User: The target is a ferritin-like domain-containing protein from Chloroflexota: MTMQNSNDLFIHDLSDMYDAEQRILQMLPAMAQECNNNDLKDAFKQHEQETRQQVLNLEQCFQKLGSQPDRSACYVIAGLKQEHDAFLKENPTQDLITMFDAGGAAKTEAYEIASYRGLVEKANMMGQTQCAQLLKQNLDQEMAMAQRVEKISRKIDQQMIAPQP

The starting binder is a nanobody: QVQLQESGGGLVQAGGSLRLSCAASGSTDGIFYMGWYRQAPGKEREQVAGIMRLGGTYYADSVKGRFTISRDNDTVYLQMNSLKPEDTAVYYCAAWSIGGDPKPGGEEYWGQGTQVTVSS

Structure prediction before any mutation:
């Protein structure tokens, strides 16, 4: 596909998020299994279900646009996975894996929020109201999950970085 | 690694129907798109239809209303109705998969092709 206009860029950015969400979906079960904090496990399990819906919403956007995803790879999410895998090779304790995964989830949510905000705004400017509504559902879920992960991460860090008596 | 095997091509008269099949095998868990492409002699390969991981579909304008893509597990079907001589081509199955390392174009896999010939 030749990149010639703003619609081509929109499809590219949509395709980037489609790749990103599928990578996240593959990561979430392992993250839920490996961490030792029940609130974080539950958050990852909830996020897995939400991410499946988000992939469906993206597919509906492509279908409504009369398009398909291009083969763009999301280097940001792939890089976060590479960092996670490299960290596990250091044989960390489960407590440290739990802290690391909470931090990684926060970074993932920040990227997704920034990306979906741009997509929602552009879809509205393009008059693609149905796509904008689907993308807004995804954005709202990511914003809620980001707040949830932030609270859990703070509690985990407080428990691990206990003040001296 | 994914391997794709097409079947169902052949000779049919104009107005007739064919059903193509593409079976995927190997490491199929990462596949997020399967589709059909075609190439007539002396022409560039063009996309015909595709199906996404959760069932979203795409059709080229030239085949809308005549072709239907569907999936059952790791096998994708292309039902081709109201065939025209212009549909004559080698039809290729393609699949796109999430790889471990990112790269431009992702991981893509192709079948060897099946000939469809529509006589007038």
């Amino acid at each position: 596909m030749t990149m010639q206009n703003s619609n081509d860029l929109f499809i590219h950015d949509l395709s980037d998020m489609y790749d990103a969400e599928q990578r996240i979906l593959q990561m979430l079960p392992a993250m839920a299994q490996e961490c030792n904090n029940n609130d974080l496990k539950d958050a990852f399990k909830q996020h897995e279900q939400e991410t499946r819906q988000q992939v469906l919403n993206l597919e509906q956007c492509f279908q409504k646009l009369g398009s398909q995803p291009d083969r763009s790879a999301c280097y940001v999410i792939a890089g976060l996975k590479q960092e996670h895998d490299a960290f596990l090779k250091e044989n960390p304790t489960q407590d440290l894996i739990t802290m690391f995964d909470a931090g990684g989830a926060a970074k993932t949510e920040a990227y997704e929020i920034a990306s979906y905000r741009g997509l929602v705004e552009k879809a509205n400017m393009m008059g693609q109201t149905q796509c904008a509504q689907l993308l807004k559902q995804n954005l709202d879920q990511e914003m809620a999950m980001a707040q949830r992960v932030e609270k859990i991460s703070r509690k985990i860090d407080q428990q691990m970085i206990a003040p001296q008596p | 690694q994914v391997q794709l095997q097409e079947s169902g091509g052949g000779l049919v008269q104009a107005g007739g129907s064919l059903r193509l099949s593409c079976a995927a095998s190997g490491s199929t868990d990462g596949i997020f798109y399967m589709g059909w492409y075609r190439q007539a002699p002396g022409k560039e390969r063009e996309q015909v239809a595709g199906i996404m991981r959760l069932g979203g579909t795409y059709y080229a304008d030239s085949v809308k209303g005549r072709f239907t893509i569907s999936r059952d597990n790791d096998t994708v079907y292309l039902q081709m109705n109201s065939l025209k001589p212009e549909d004559t081509a080698v039809y290729y199955c393609a699949a796109w998969s999430i790889g471990g390392d990112p790269k431009p174009g992702g991981e893509e896999y192709w079948g060897q092709g099946t000939q469809v010939t529509v006589s007038s």

Where do they meet?

Expert: Numbering runs sequentially along each chain, without an antibody scheme. The binder's CDR1 loop meets target Y18, Q22 and Q68. CDR2 lies along the target helix bearing V55, L56 and E59, while CDR3 reaches target R23, R71 and Y75. Binding is judged from predicted interfaces, so structures and outcomes alike are computed rather than measured.

User: Call the best design so far the template. Would G106P disrupt its binding?

Expert: G106, in CDR3, shares a backbone hydrogen bond with target R71. The edit is predicted to enhance binding, and this variant becomes the template. Proline trades that bond for packing against target R71, S72 and A73, and binder P104 gains contacts with target R23 and Y75. The rigid ring may settle the loop in a useful shape.

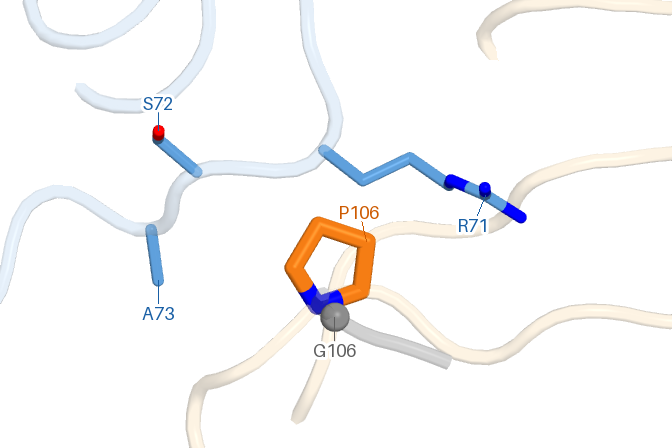
G106P beside target R71, S72 and A73, with the old residue gray, the new one orange and the target blue. Throughout, dashed lines are the polar contacts of just the one model drawn; some don't hold up in repeat predictions, and the text doesn't count them.

User: Imagine the template with only R53Q changed. How would its affinity compare?

Expert: R53, in CDR2, hydrogen-bonds to target Q22 and, through its backbone, E59. Predicted affinity is far lower, and no reliable binding arrangement emerges. Glutamine can still hydrogen-bond, so arginine's reach or positive charge probably matters.

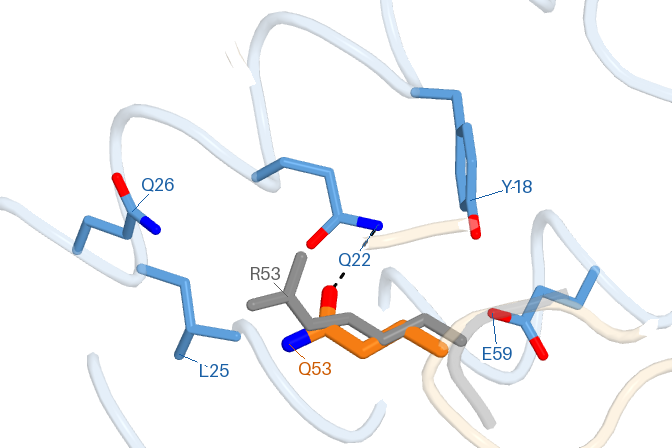
R53Q near target Y18, Q22 and E59.

User: True or false: L54I with G56H would boost affinity.

Expert: In CDR2, L54 rests against target V55, L56 and E59, and both edited residues make backbone hydrogen bonds to that glutamate. False; predicted affinity drops sharply. The binder's placement is uncertain, so neither isoleucine's branching nor histidine's bulk can be singled out.

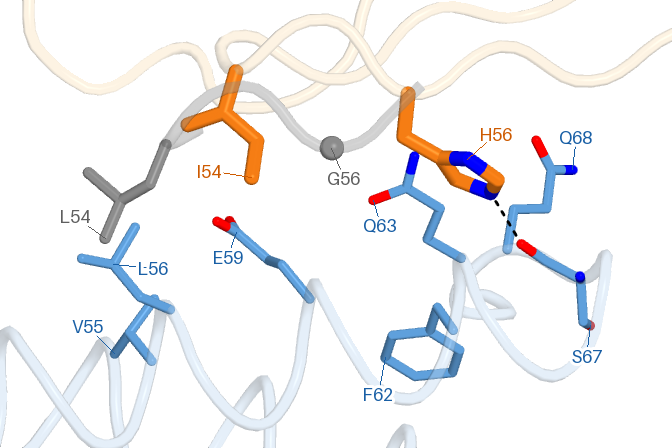
L54I and G56H by target V55, L56, E59 and Q63.

User: Does M52L weaken or strengthen the association?

Expert: M52, in CDR2, nestles against target E59, F62 and P69. The edit weakens the modelled association. Leucine reaches target Y18 but leaves F62, and binder Y33 and T57 lose their bonds to target Q68 and Q63. Flexible, unbranched methionine may fit without disturbing its neighbours.

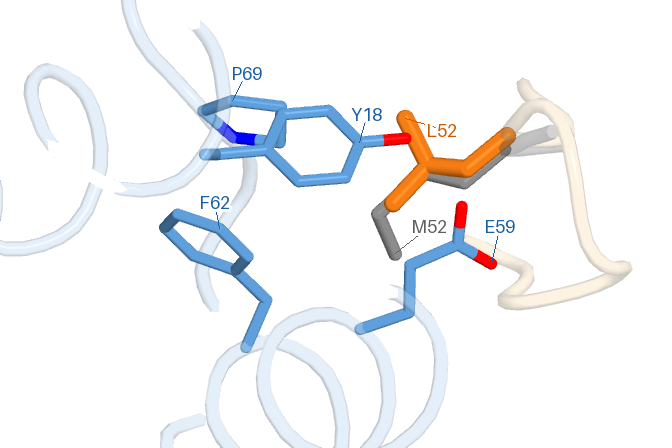
M52L among target Y18, E59, F62 and P69.

User: Could D29L with D101S give a tighter hold?

Expert: D29, in CDR1, only grazes target Q26. D101, in CDR3, forms a salt bridge with target K81 and a hydrogen bond with Q82, though it sits near the like-charged D85. The predicted hold is much looser, with no dependable pose. Losing D101's polar contacts may contribute, but its effect is not isolated.

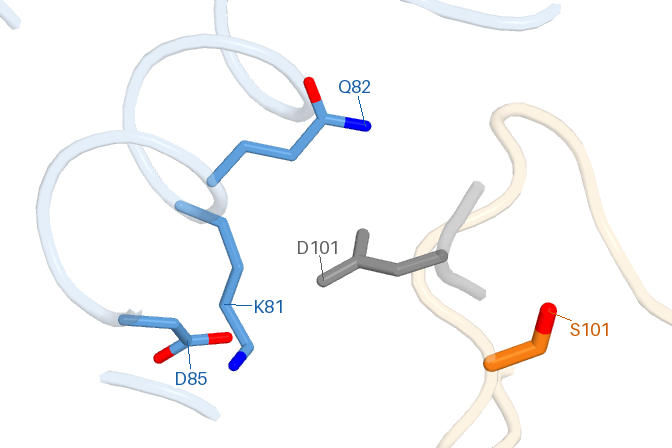
D101S beside target K81, Q82 and D85.

User: Is combining Y33N, M52N and G56H favourable?

Expert: Y33, in CDR1, touches and hydrogen-bonds to target Q68. M52 lies against target E59, F62 and P69, and G56 bonds to that same E59. The combination is predicted to be strongly unfavourable, leaving the pose unresolved. Small, polar asparagines may fill the interface poorly, although histidine could also be responsible.

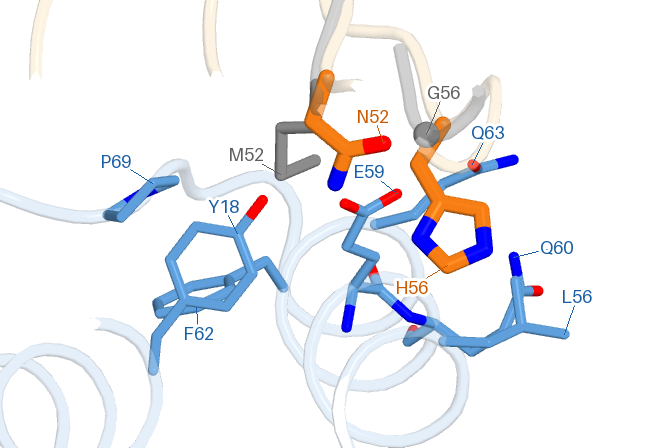
M52N and G56H, laid onto the earlier design's pose, near target E59, F62, Q63 and P69.

User: Would T57S disrupt binding?

Expert: The backbone of T57, in CDR2, hydrogen-bonds to target Q63. Yes, predicted binding suffers. Serine merely brushes that glutamine, which suggests that threonine's extra methyl group helps position the backbone for the bond.

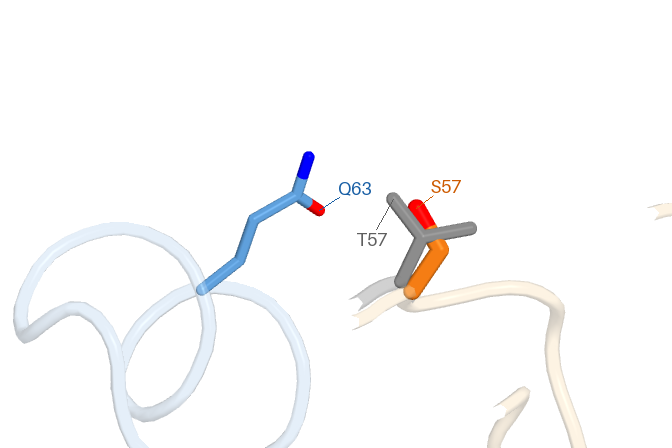
T57S next to target Q63.

User: Imagine a variant with L54S, G56R and P106L. How would its affinity compare?

Expert: L54 and G56 hold the target helix around E59, while P106 covers target R71, S72 and A73. Computed affinity is far below the template's. There is no trustworthy pose to explain this, though serine removes hydrophobic surface, arginine adds bulk and leucine frees a constrained backbone.

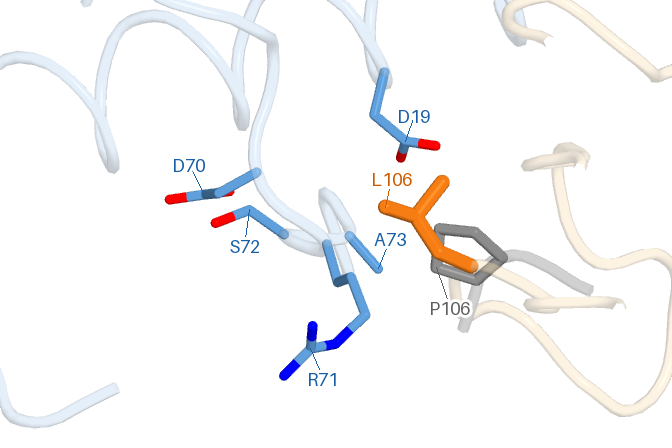
P106L near target R71, S72 and A73.

User: True or false: F32N, Y58M and P106D together would raise affinity.

Expert: F32, in CDR1, lies against target Y18 and Q22. Y58, in CDR2, skims target G66 to Q68, and P106 meets target R71 to A73. False; predicted affinity goes down. N32 keeps its contact and backbone bond with target Y18 but loses Q22, M58 settles on target S67 and Q68, and D106 finds no lasting partner. The lost packing plausibly outweighs the gains.

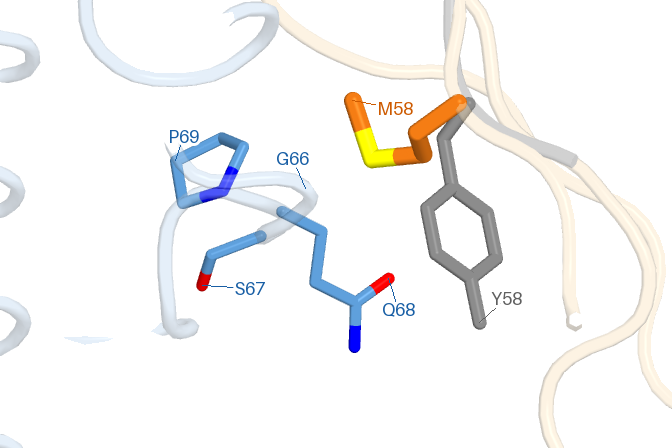
Y58M along target G66, S67, Q68 and P69.

User: Does G56S with P104E weaken or strengthen the association?

Expert: G56 bonds to target E59. P104, in CDR3, rests on target Y75 and A78 and makes a backbone bond to R23. The pair greatly weakens the predicted association, and no convincing pose remains. Glutamate may suit proline's largely nonpolar patch poorly, but it is not tested alone.

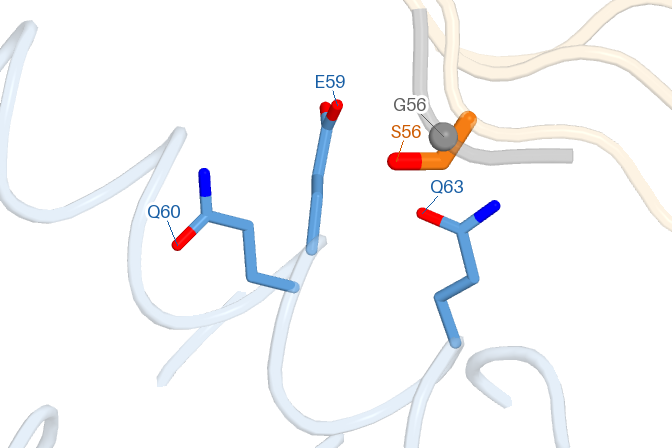
G56S beside target E59, Q60 and Q63.

User: Could Y33F tighten the hold?

Expert: Y33 both touches and hydrogen-bonds to target Q68. No, the predicted hold stays similar, and the template keeps tyrosine. Phenylalanine preserves the packing without the bond, so the hydroxyl seems to add little.

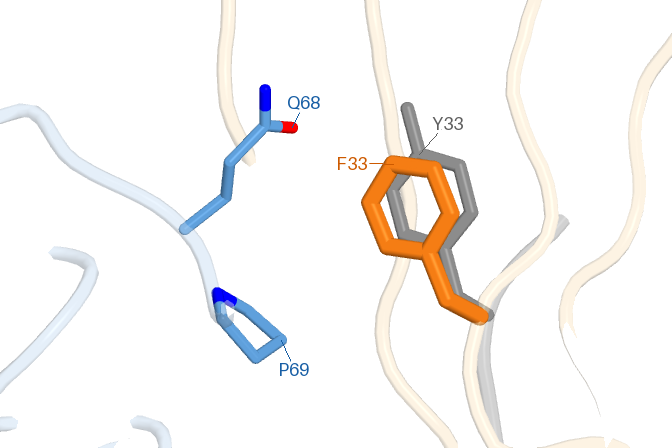
Y33F by target Q68 and P69.

User: Are G30M, L54S and D101N favourable together?

Expert: G30, in CDR1, has only a glancing contact with target Q26. L54 covers target V55, L56 and E59, and D101 engages target K81 and Q82. No, the prediction is strongly unfavourable. Without a reliable pose, the loss of leucine's packing and of aspartate's salt bridge are only candidate explanations.

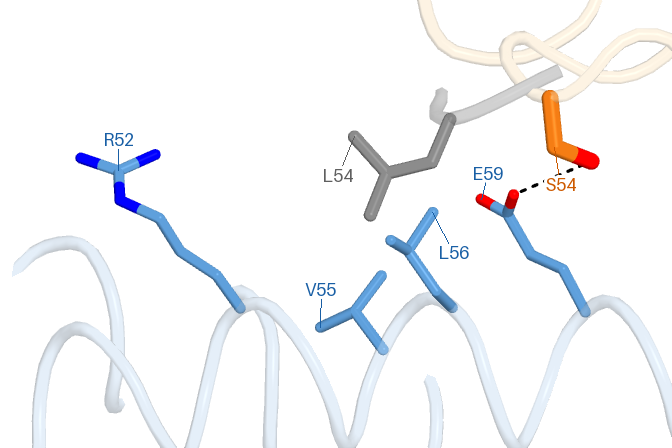
L54S near target R52, V55, L56 and E59.

User: Would G56A, I98V and D101G disrupt binding?

Expert: G56 bonds to target E59, I98 in CDR3 leans on target Q22 and R23, and D101 pairs with target K81 and Q82. Yes, modelled binding is weaker. A56 trades its bond for packing against target E59 and Q63, V98 shifts to target Q22 and Q26, and G101 has no stable contact. Binder P104 and P106 also lose contacts, so a looser CDR3 is a plausible cause.

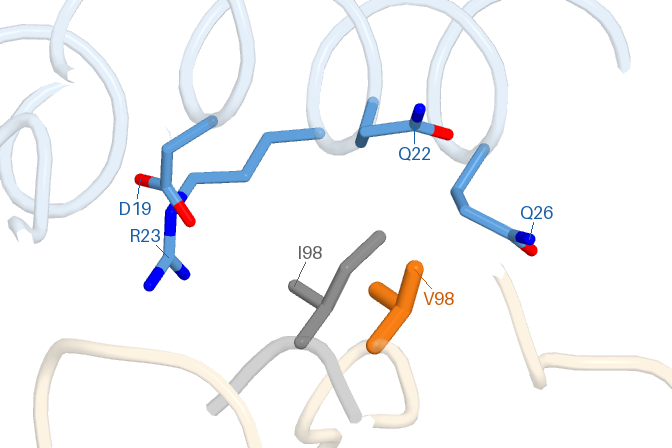
I98V among target D19, Q22, R23 and Q26.

User: Imagine R53P, G56Y and Y58N together. How would affinity compare?

Expert: R53 bonds to target Q22 and E59, G56 also bonds to that glutamate, and Y58 brushes target G66 to Q68. Expected affinity is far lower, with no clear placement for the binder. Replacing R53 is already costly in R53Q, and proline also removes a backbone hydrogen-bond donor, so that edit is a likely contributor.

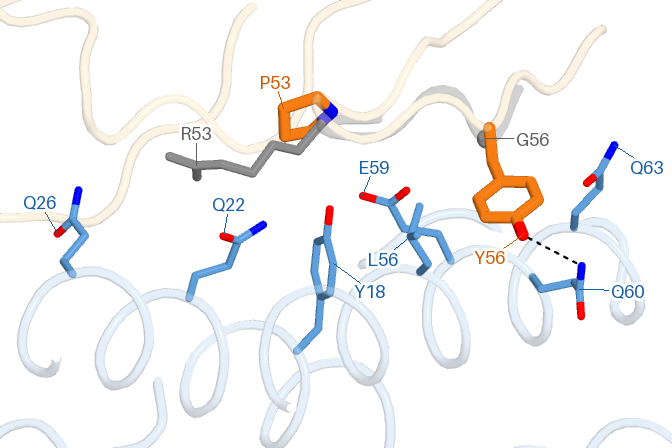
R53P and G56Y near target Y18, Q22, E59 and Q63.

User: True or false: Y33Q with I98L would boost affinity.

Expert: Y33 contacts target Q68, and I98 contacts target Q22 and R23. True; predicted affinity rises greatly, and both edits join G106P in the template. Q33 hydrogen-bonds to both target Q68 and R71, while L98 keeps only target Q22. Target R71 also gains packing from binder F32 and a hydrogen bond from binder Y37, though it loses its salt bridge to binder E108. This rearranged network may explain the gain, but neither edit is isolated.

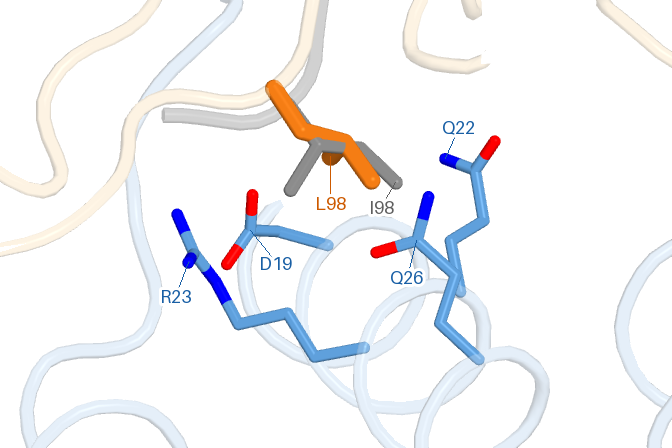
I98L beside target D19, Q22, R23 and Q26.

User: Does a variant with G56S, G99S and D101R weaken or strengthen the association?

Expert: G56 and CDR3's G99 make backbone bonds to target E59 and R23 respectively, and D101 bonds to target Q82 near D85. The variant weakens the computed association. Both backbone bonds survive, and S56 adds bonds to target E59 and Q60. However, R101 finds no steady partner, and binder F32 and M52 stop packing against target Y18. The extra hydrogen bonds apparently do not repay those losses.

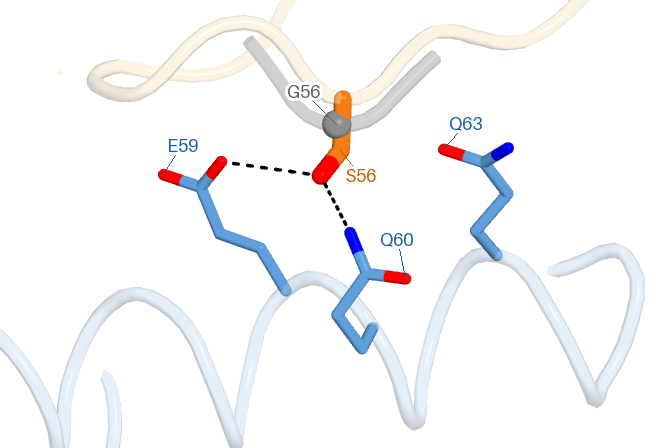
G56S facing target E59, Q60 and Q63.

User: Could L54F, G56V and L98M give a tighter hold?

Expert: L54 now touches target R52, V55, L56 and E59, G56 bonds to target E59, and L98 touches target Q22. Yes, the predicted hold is tighter, and this variant becomes the template. F54 extends to target L25 while keeping its backbone bond to E59. V56 sits against target E59 and Q63, and M98 spans target Q22, R23 and Q26. Broader packing may outweigh the backbone bonds lost at binder positions 55 and 56, though no single edit can take the credit.

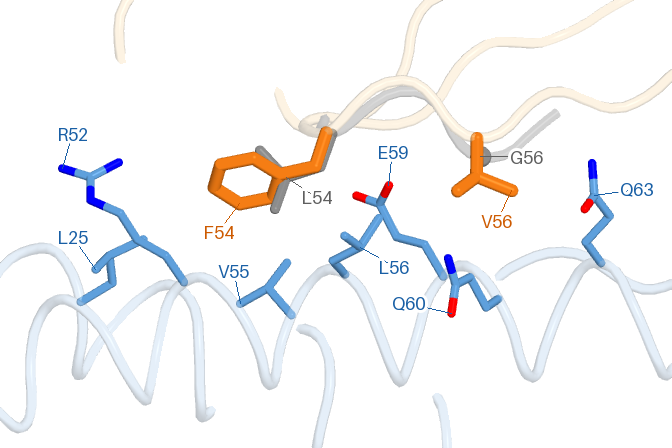
L54F and G56V by target L25, R52, V55, L56, E59 and Q63.

User: Which design is best overall?

Expert: The current template, carrying Y33Q, L54F, G56V, I98M and G106P, is predicted to bind far better than the start: QVQLQESGGGLVQAGGSLRLSCAASGSTDGIFQMGWYRQAPGKEREQVAGIMRFGVTYYADSVKGRFTISRDNDTVYLQMNSLKPEDTAVYYCAAWSMGGDPKPGPEEYWGQGTQVTVSS

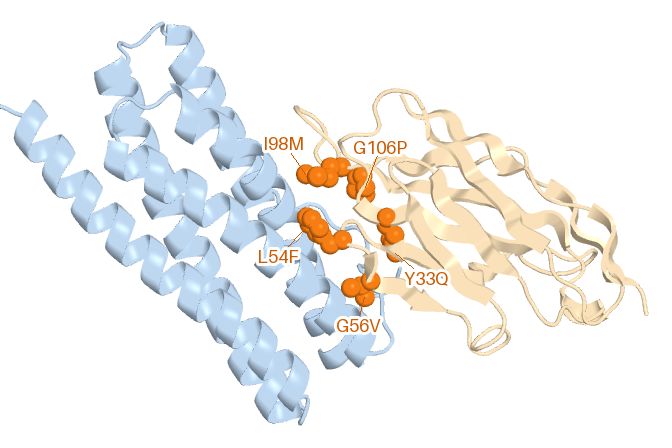
The final complex, with the target pale blue, the binder pale orange and the side chains that differ from the start as orange spheres.

User: What does this target want from a binder?

Expert: The predictions favour a CDR2 that combines nonpolar packing with backbone hydrogen bonds to target E59 and Q63. Single edits support flexible methionine at binder position 52, long, charged arginine at 53 and threonine at 57, along with proline at CDR3 position 106, against target R71.

Combined edits favour glutamine at binder position 33 to bridge target Q68 and R71, a large hydrophobic residue at 54, compact valine at 56 and methionine at 98. Binder F32, D101 and P104 appear worth keeping, although they are only replaced alongside other edits.

The predictions argue against the seemingly conservative M52L and T57S, and strongly against R53Q. Variants with serine at binder position 54, or histidine, arginine or tyrosine at 56, also fare badly, always in combination. Position 56 need not stay glycine, however: valine's part in an improved design shows that unfavourable combinations do not rule out every change at a position.